# Fitting a nanobody to the loops of a NADAR family protein

This site on a NADAR family protein posed a mixed chemical problem. Its loops placed acidic side chains, which need polar partners when buried, beside aromatic rings and small residues that leave the backbone exposed. A binder had to satisfy the carboxylates while covering the nonpolar surface between them. All structures and binding outcomes described here were computed rather than measured.

Target sequence: MQNAKVIDFFDGEWKYLSNFYGGPIIYNCLKYGTVEAAFQAQKTLLKNVQFEFTLMTAPQAKRAGRKVLLRRDWNEVKDKIMEDLVRLKFQIPKYREVLLSTGDAELVEGNWWKDTYWGVCAGIGHNKLGKILMKIRSELRRS

Starting nanobody: EVQLVESGGGLVQAGGSLRLSCVASGITIEDYSMAWYRQPPGNERDWVATITRSRTYYADSVKGRFTVSRDNAKNTLYLQMNSLEPEDTATYYCWDFRSRIWGQGTLVTVSS

In silico complex, binder last:
Amino acid sequence: MQNAKVIDFFDGEWKYLSNFYGGPIIYNCLKYGTVEAAFQAQKTLLKNVQFEFTLMTAPQAKRAGRKVLLRRDWNEVKDKIMEDLVRLKFQIPKYREVLLSTGDAELVEGNWWKDTYWGVCAGIGHNKLGKILMKIRSELRRS
Amino acid sequence: EVQLVESGGGLVQAGGSLRLSCVASGITIEDYSMAWYRQPPGNERDWVATITRSRTYYADSVKGRFTVSRDNAKNTLYLQMNSLEPEDTATYYCWDFRSRIWGQGTLVTVSS
């Protein structure tokens, strides 16, 4: 395969690949504005704290999520939770169409804020969000 | 073979301006995101600016003073640096997200 296309930042026409855009997300009987808000809320098992995130924008949720007392099993569950939330988002026809329109492109969450777990910064990172998106893209094609 | 060659560095007094260039070969810069980083003497490499197909992004320390741009016809990335401060002294590198390579760098020294 010659020049495989890469989508390396989730902005502009690709902004809906970002967890900061698109929703609502209904998860465990709560309605969040974005995947980001839903994800940050899952850092705790306390329903009253999770409810606060339903009222937040993505930037607010990211800031608030840094202050949450983490559930004991967070590192064991966070990847599955992210995948489940992203899957819910891309069942919505508008966002499904955007994801499918990426064709076979490699999806990379490029960033400068040093997120090397979910994305890639300066050539370093696991790109777990990008991998989740590509997995879900493949699932959607089979449906 | 992909190559990135930075140029335009030099010695400048505080308050002055410089324009850095990064000439790319082996790739078409229009298609991909590119960035400027800098490494101050004795310190780690810090992010300066990124240009995507859609927009530009800047570190807080350089907002309003630096402008990243590209000339797709010349396959060249630029960094216009105004109101330079001694803290801007560093080796400046361009970075290409697709090939994941660095240029060799160009030194900027800002004297007080």

Numbering runs sequentially along each chain, without an antibody numbering scheme. In the starting model, binder S33 hydrogen-bonded to target D8, and binder T52 and Y57 to target D11. From the binder's CDR3, W95 lay against target A122 and G123, F97 rested on target D8 and F9, and R100 formed a salt bridge with target E106.

## R98N

Introducing R98N left the predicted affinity essentially unchanged. In CDR3, the arginine had only grazed target N3 and A4, while the asparagine settled against target V6. That small exchange brought no clear benefit, and R98 stayed.

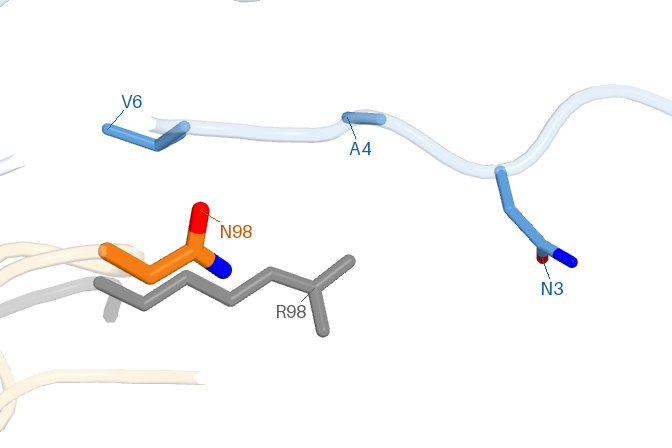
R98N is shown near target N3, A4 and V6, with the old side chain gray, the new one orange and target residues blue. Here and below, any dashes link polar atoms that lie close in one sampled model; the discussion ignores those that don't recur across predictions.

## Y57W

The predicted outcome for Y57W, against the best design so far, was a large loss. The CDR2 tyrosine had hydrogen-bonded to target D11 and leaned on target W112, whereas the variant could not be placed reliably. Tryptophan is bulkier and lacks the hydroxyl, so it probably could not do both jobs.

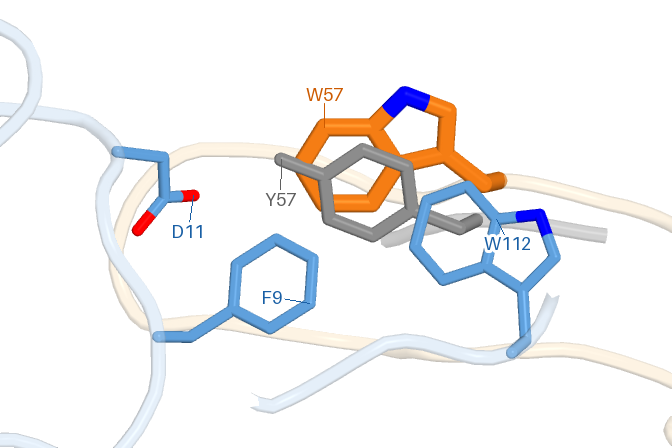
Y57W is shown with target F9, D11 and W112.

## F97M

For F97M, the computed verdict was favorable. The CDR3 ring had covered target D8 and F9, while methionine lay against target G110. Binder Y32 gained contact with target V6, and binder R100 lost its salt bridge to target E106. The flexible side chain may have let the loop settle differently. M97 was carried forward, and in this design binder R98 paired with E106.

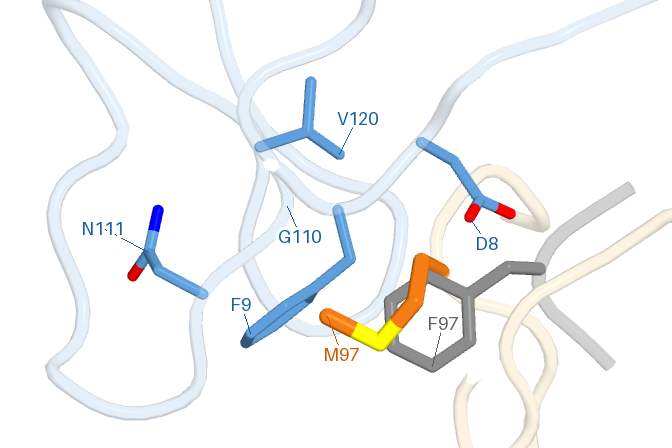
F97M is shown with target D8, F9, G110, N111 and V120.

## T52H/R98T

All told, the T52H/R98T variant was predicted to bind far more weakly, and it had no dependable binding geometry. In CDR2, T52 had fitted against target F9 and D11 and hydrogen-bonded to the latter. R98 had touched target V6 and paired with target E106. Crowding by histidine or loss of the charge could have been responsible, but the two were not separated.

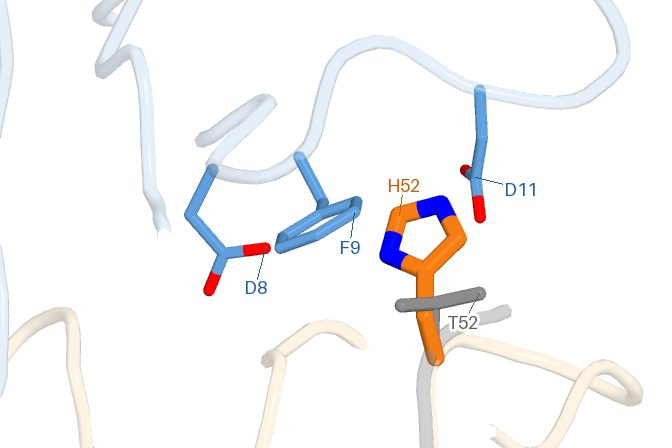
T52H is shown with target D8, F9 and D11, the variant laid onto the earlier design's pose.

## D31P/Y57W

Between D31P/Y57W and the best design so far, the predictions favored the latter by a wide margin. The variant's placement was uncertain. In CDR1, D31 had only brushed target V6, while Y57 had engaged target F9, D11 and W112. Y57W alone had been similarly damaging, so this said little about the proline.

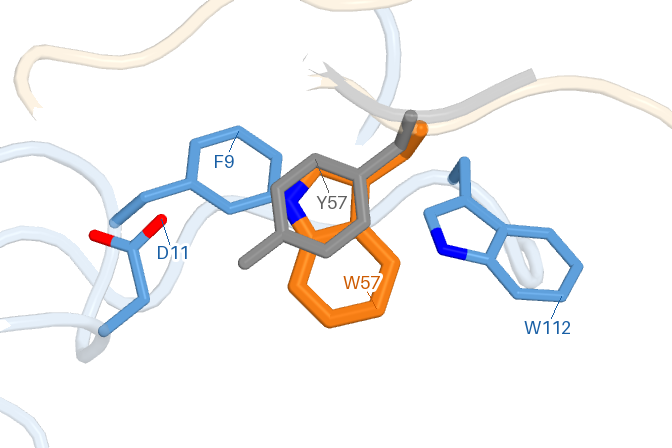
Y57W is shown beside target F9, D11 and W112.

## Y32R

Introducing Y32R lowered the predicted affinity. The CDR1 tyrosine had covered target V6, but arginine found no lasting partner. Binder R53 gained a salt bridge to target E13, while binder S33 lost its backbone hydrogen bond to target D8. The ring may have helped hold that neighboring backbone in position.

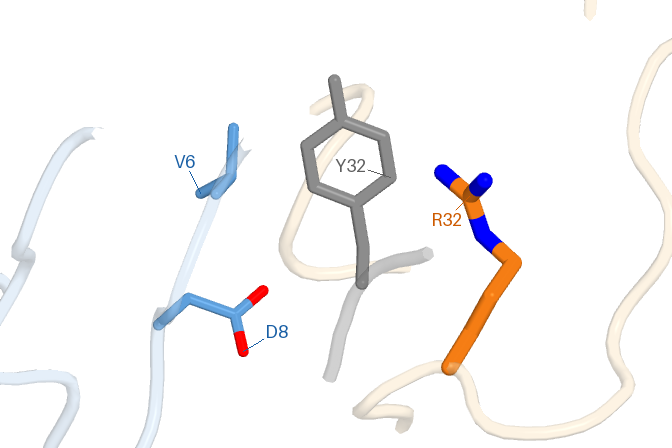
Y32R is shown with target V6 and D8.

## R100V

The computed outcome for R100V was a wash. Having lost its salt bridge earlier, this CDR3 arginine only skimmed target G123 and I124, and valine rested on G123. The charge appeared dispensable by then, but the replacement was not kept.

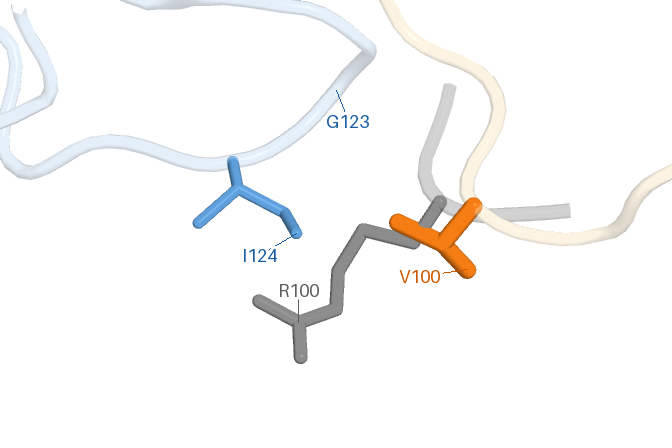
R100V is shown with target G123 and I124.

## W95I

For W95I, the predicted verdict was favorable. Tryptophan had spanned target A122 and G123, whereas isoleucine touched only A122. Binder M97 gained a hydrogen bond from its backbone to that of target G123, and binder R100 settled against target I124. Removing the bulky ring probably let the two backbones approach while keeping a nonpolar partner for the alanine. I95 was carried forward.

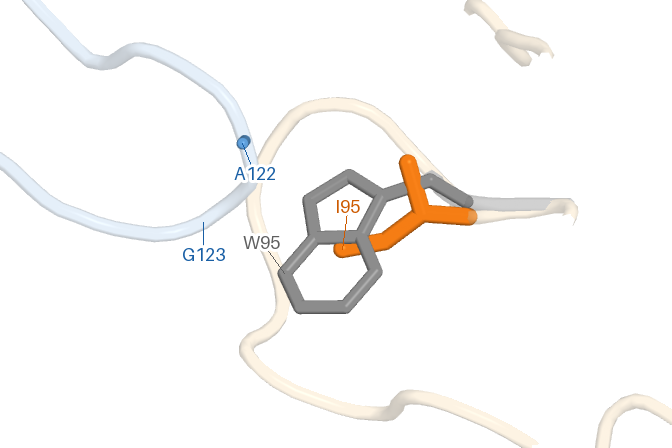
W95I is shown with target A122 and G123.

## Y57R

The Y57R variant was expected to bind far more weakly than the best design so far, and it yielded no reliable pose. Arginine could in principle pair with target D11, but it gave up the ring that had lain against target F9 and W112. Together with Y57W, this suggested a need for both tyrosine's shape and its hydroxyl.

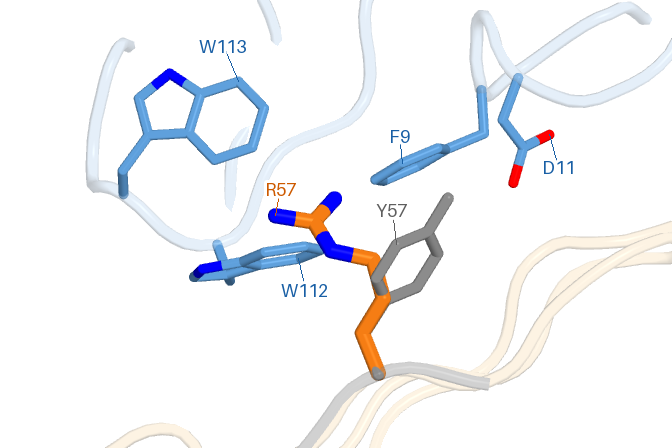
Y57R is shown with target F9, D11, W112 and W113, the variant laid onto the earlier design's pose.

## M97F/R100S

Of M97F/R100S and the best design so far, the better predicted binder was the variant. The restored phenylalanine kept methionine's contacts with target F9 and G110 and the backbone bond to target G123, but no longer touched target N111. Serine stayed against G123 and gave up target I124. Binder S54 gained a hydrogen bond to target D11, while binder R53 lost one to the backbone of target V6.

Both replacements were carried forward, and neither could be credited alone. Phenylalanine's return suggested that the preference at position 97 depended on its neighbors.

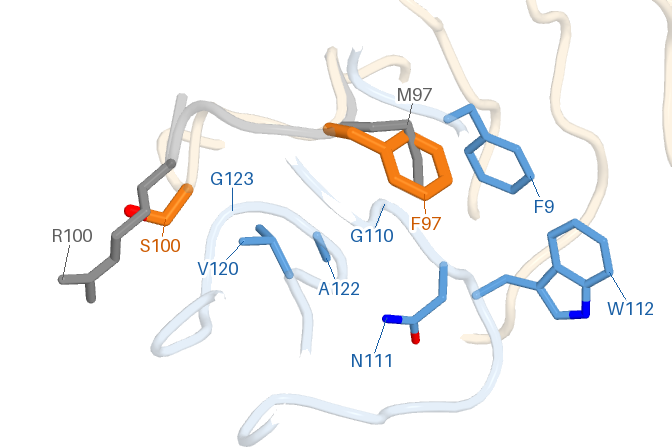
M97F/R100S is shown with target F9, G110, N111, W112, V120, A122 and G123.

## Y32D/R98T

Introducing Y32D/R98T sharply reduced the predicted affinity. Aspartate lost tyrosine's contact with target V6, and threonine traded V6 and the target E106 salt bridge for a hydrogen bond to target D8. Binder S33 lost its bonds to D8, and binder F97 its backbone bond to target G123. New packing of binder T50 on target W112 and F97 on target A122 did not compensate. Adding an acid and removing a base plausibly suited this acidic site poorly, though their shares of the loss were unresolved.

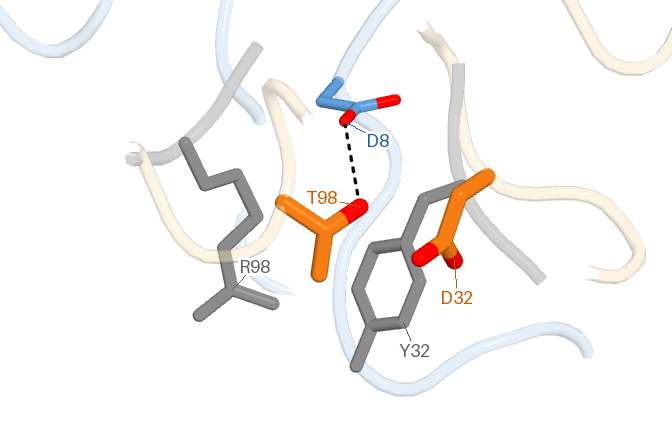
Y32D/R98T is shown with target D8, the old binder laid onto the new pose.

## S33G

Against the best design so far, the modelled outcome for S33G was a loss. Glycine preserved the CDR1 backbone hydrogen bond to target D8 but removed the one from the side chain. The hydroxyl therefore seemed to matter, although added loop flexibility may also have contributed.

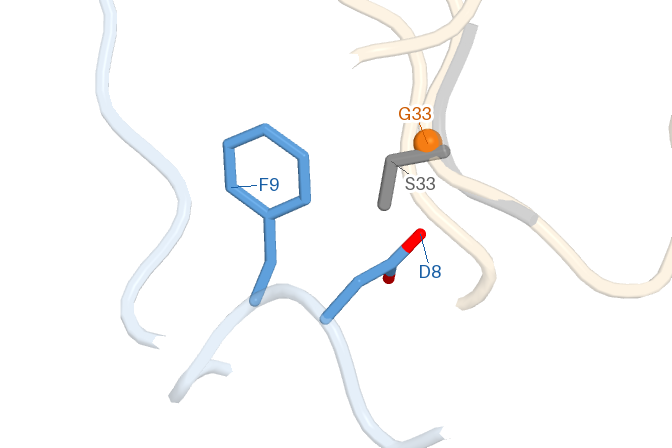
S33G is shown with target D8 and F9.

## S99I

For S99I, the computed verdict was neutral. Both side chains at this CDR3 position made only glancing contact with target A122 and G123, so the extra nonpolar bulk had little to bury. Binder D96 also came near the like-charged target D8, without an evident net penalty. S99 stayed.

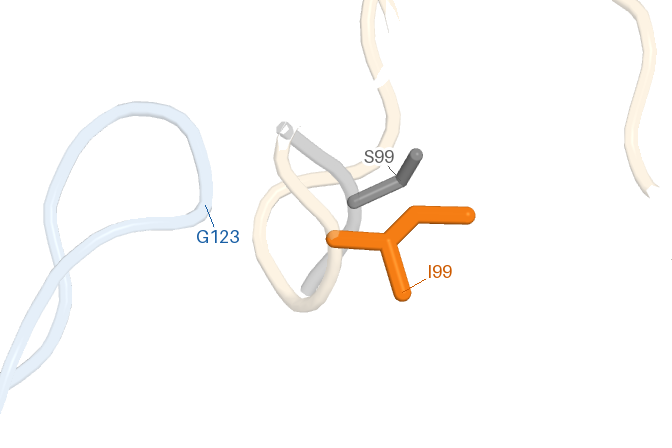
S99I is shown with target G123.

## R98Y

Overall, R98Y was predicted to bind much more weakly. Tyrosine still touched target V6 but reduced the salt bridge with target E106 to a hydrogen bond. The pose shifted, breaking the bonds from binder S54 to target D11 and from the binder F97 backbone to target G123. A neutral ring apparently could not stand in for the flexible, charged arginine.

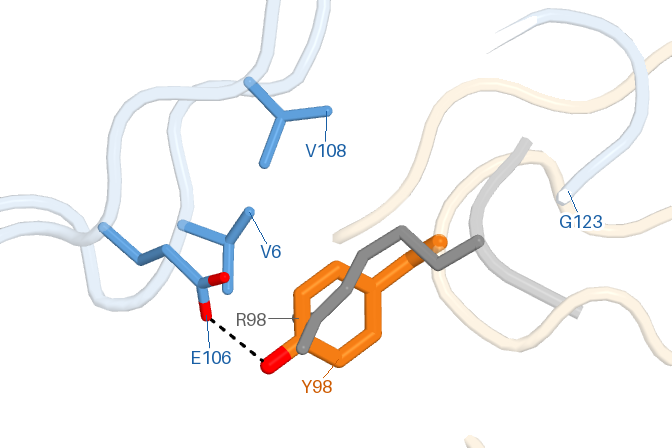
R98Y is shown with target V6, E106, V108 and G123.

## T50R

Between T50R and the best design so far, the latter was by far the stronger predicted binder. The small CDR2 threonine had sat against target F9, and with arginine no convincing complex emerged. A long, charged side chain probably could not fit beside that aromatic surface.

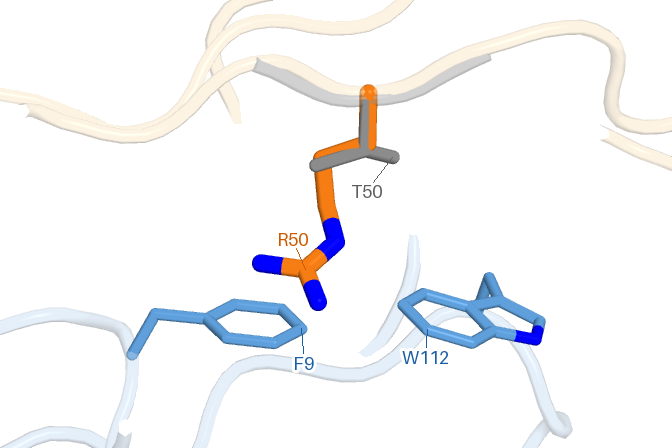
T50R is shown with target F9 and W112, the variant laid onto the earlier design's pose.

## R98S

Introducing R98S decreased the predicted affinity. Serine held neither target V6 nor target E106, and binder S54 lost its bond to target D11. The contrast with the neutral R98N suggested that arginine became valuable only once it paired with E106.

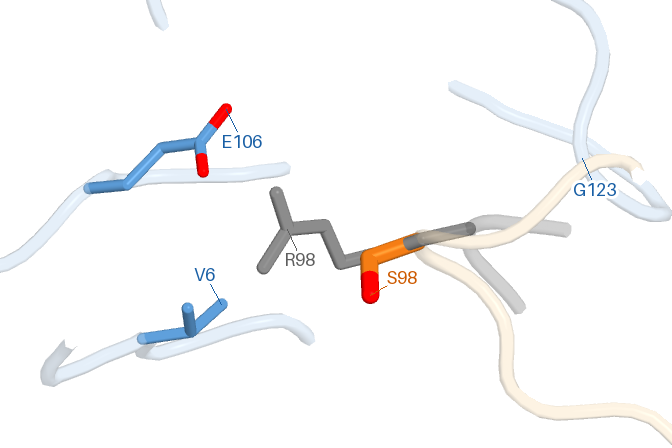
R98S is shown with target V6, E106 and G123.

## S33I

The predicted outcome for S33I was a large loss, with no trustworthy pose. Serine had bonded to target D8 through both backbone and side chain. Isoleucine, like glycine, lacked the hydroxyl, and its branched bulk probably also crowded the carboxylate, which would explain the greater damage.

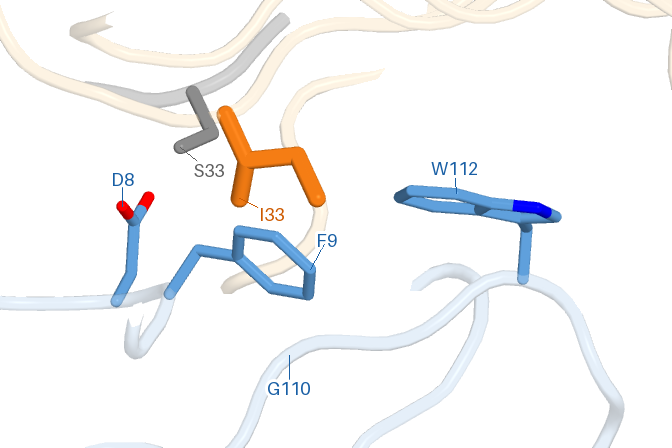
S33I is shown with target D8, F9, G110 and W112.

## The final design and what the target favored

The best design overall came from M97F/R100S and differed from the start only by W95I/R100S. It was predicted to bind far better than the starting nanobody, with a confidently modelled interface.

Final nanobody: EVQLVESGGGLVQAGGSLRLSCVASGITIEDYSMAWYRQPPGNERDWVATITRSRTYYADSVKGRFTVSRDNAKNTLYLQMNSLEPEDTATYYCIDFRSSIWGQGTLVTVSS

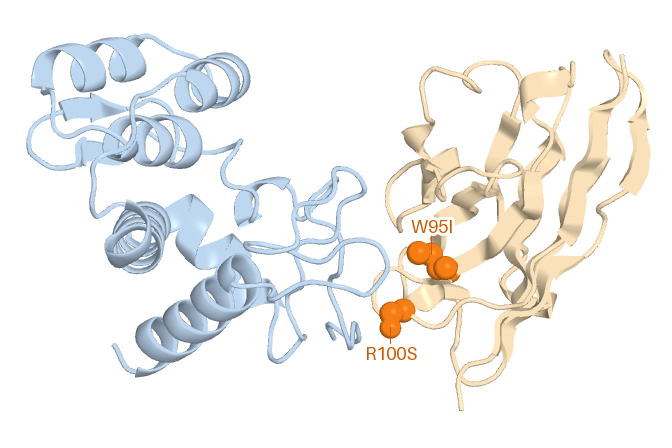
The final complex is shown with the target pale blue, the binder pale orange and the side chains that differ from the start as orange spheres.

The predictions favored hydroxyl groups facing the target's aspartates: binder S33 at D8, and binder T52, S54 and Y57 at D11. Nonpolar contact came from binder Y32 on target V6, binder T50 and F97 on target F9, and binder Y57 on target W112. The untested framework residues completed the surface, with binder W47 on W112 and binder Y37 and W102 on target A122.

In CDR3, the models preferred isoleucine to tryptophan at binder position 95, apparently leaving room for a nonpolar residue at 97 to bond through its backbone to target G123. They also favored arginine at 98 once it reached target E106, while 99 and 100 were more tolerant. They disfavored added bulk at binder positions 33 and 50, glycine at 33, and the tested replacements of the tyrosines at 32 and 57. Despite the site's acidity, new arginines at 32, 50 and 57 all weakened predicted binding, so positive charge appeared useful only where it met a carboxylate without displacing a close fit.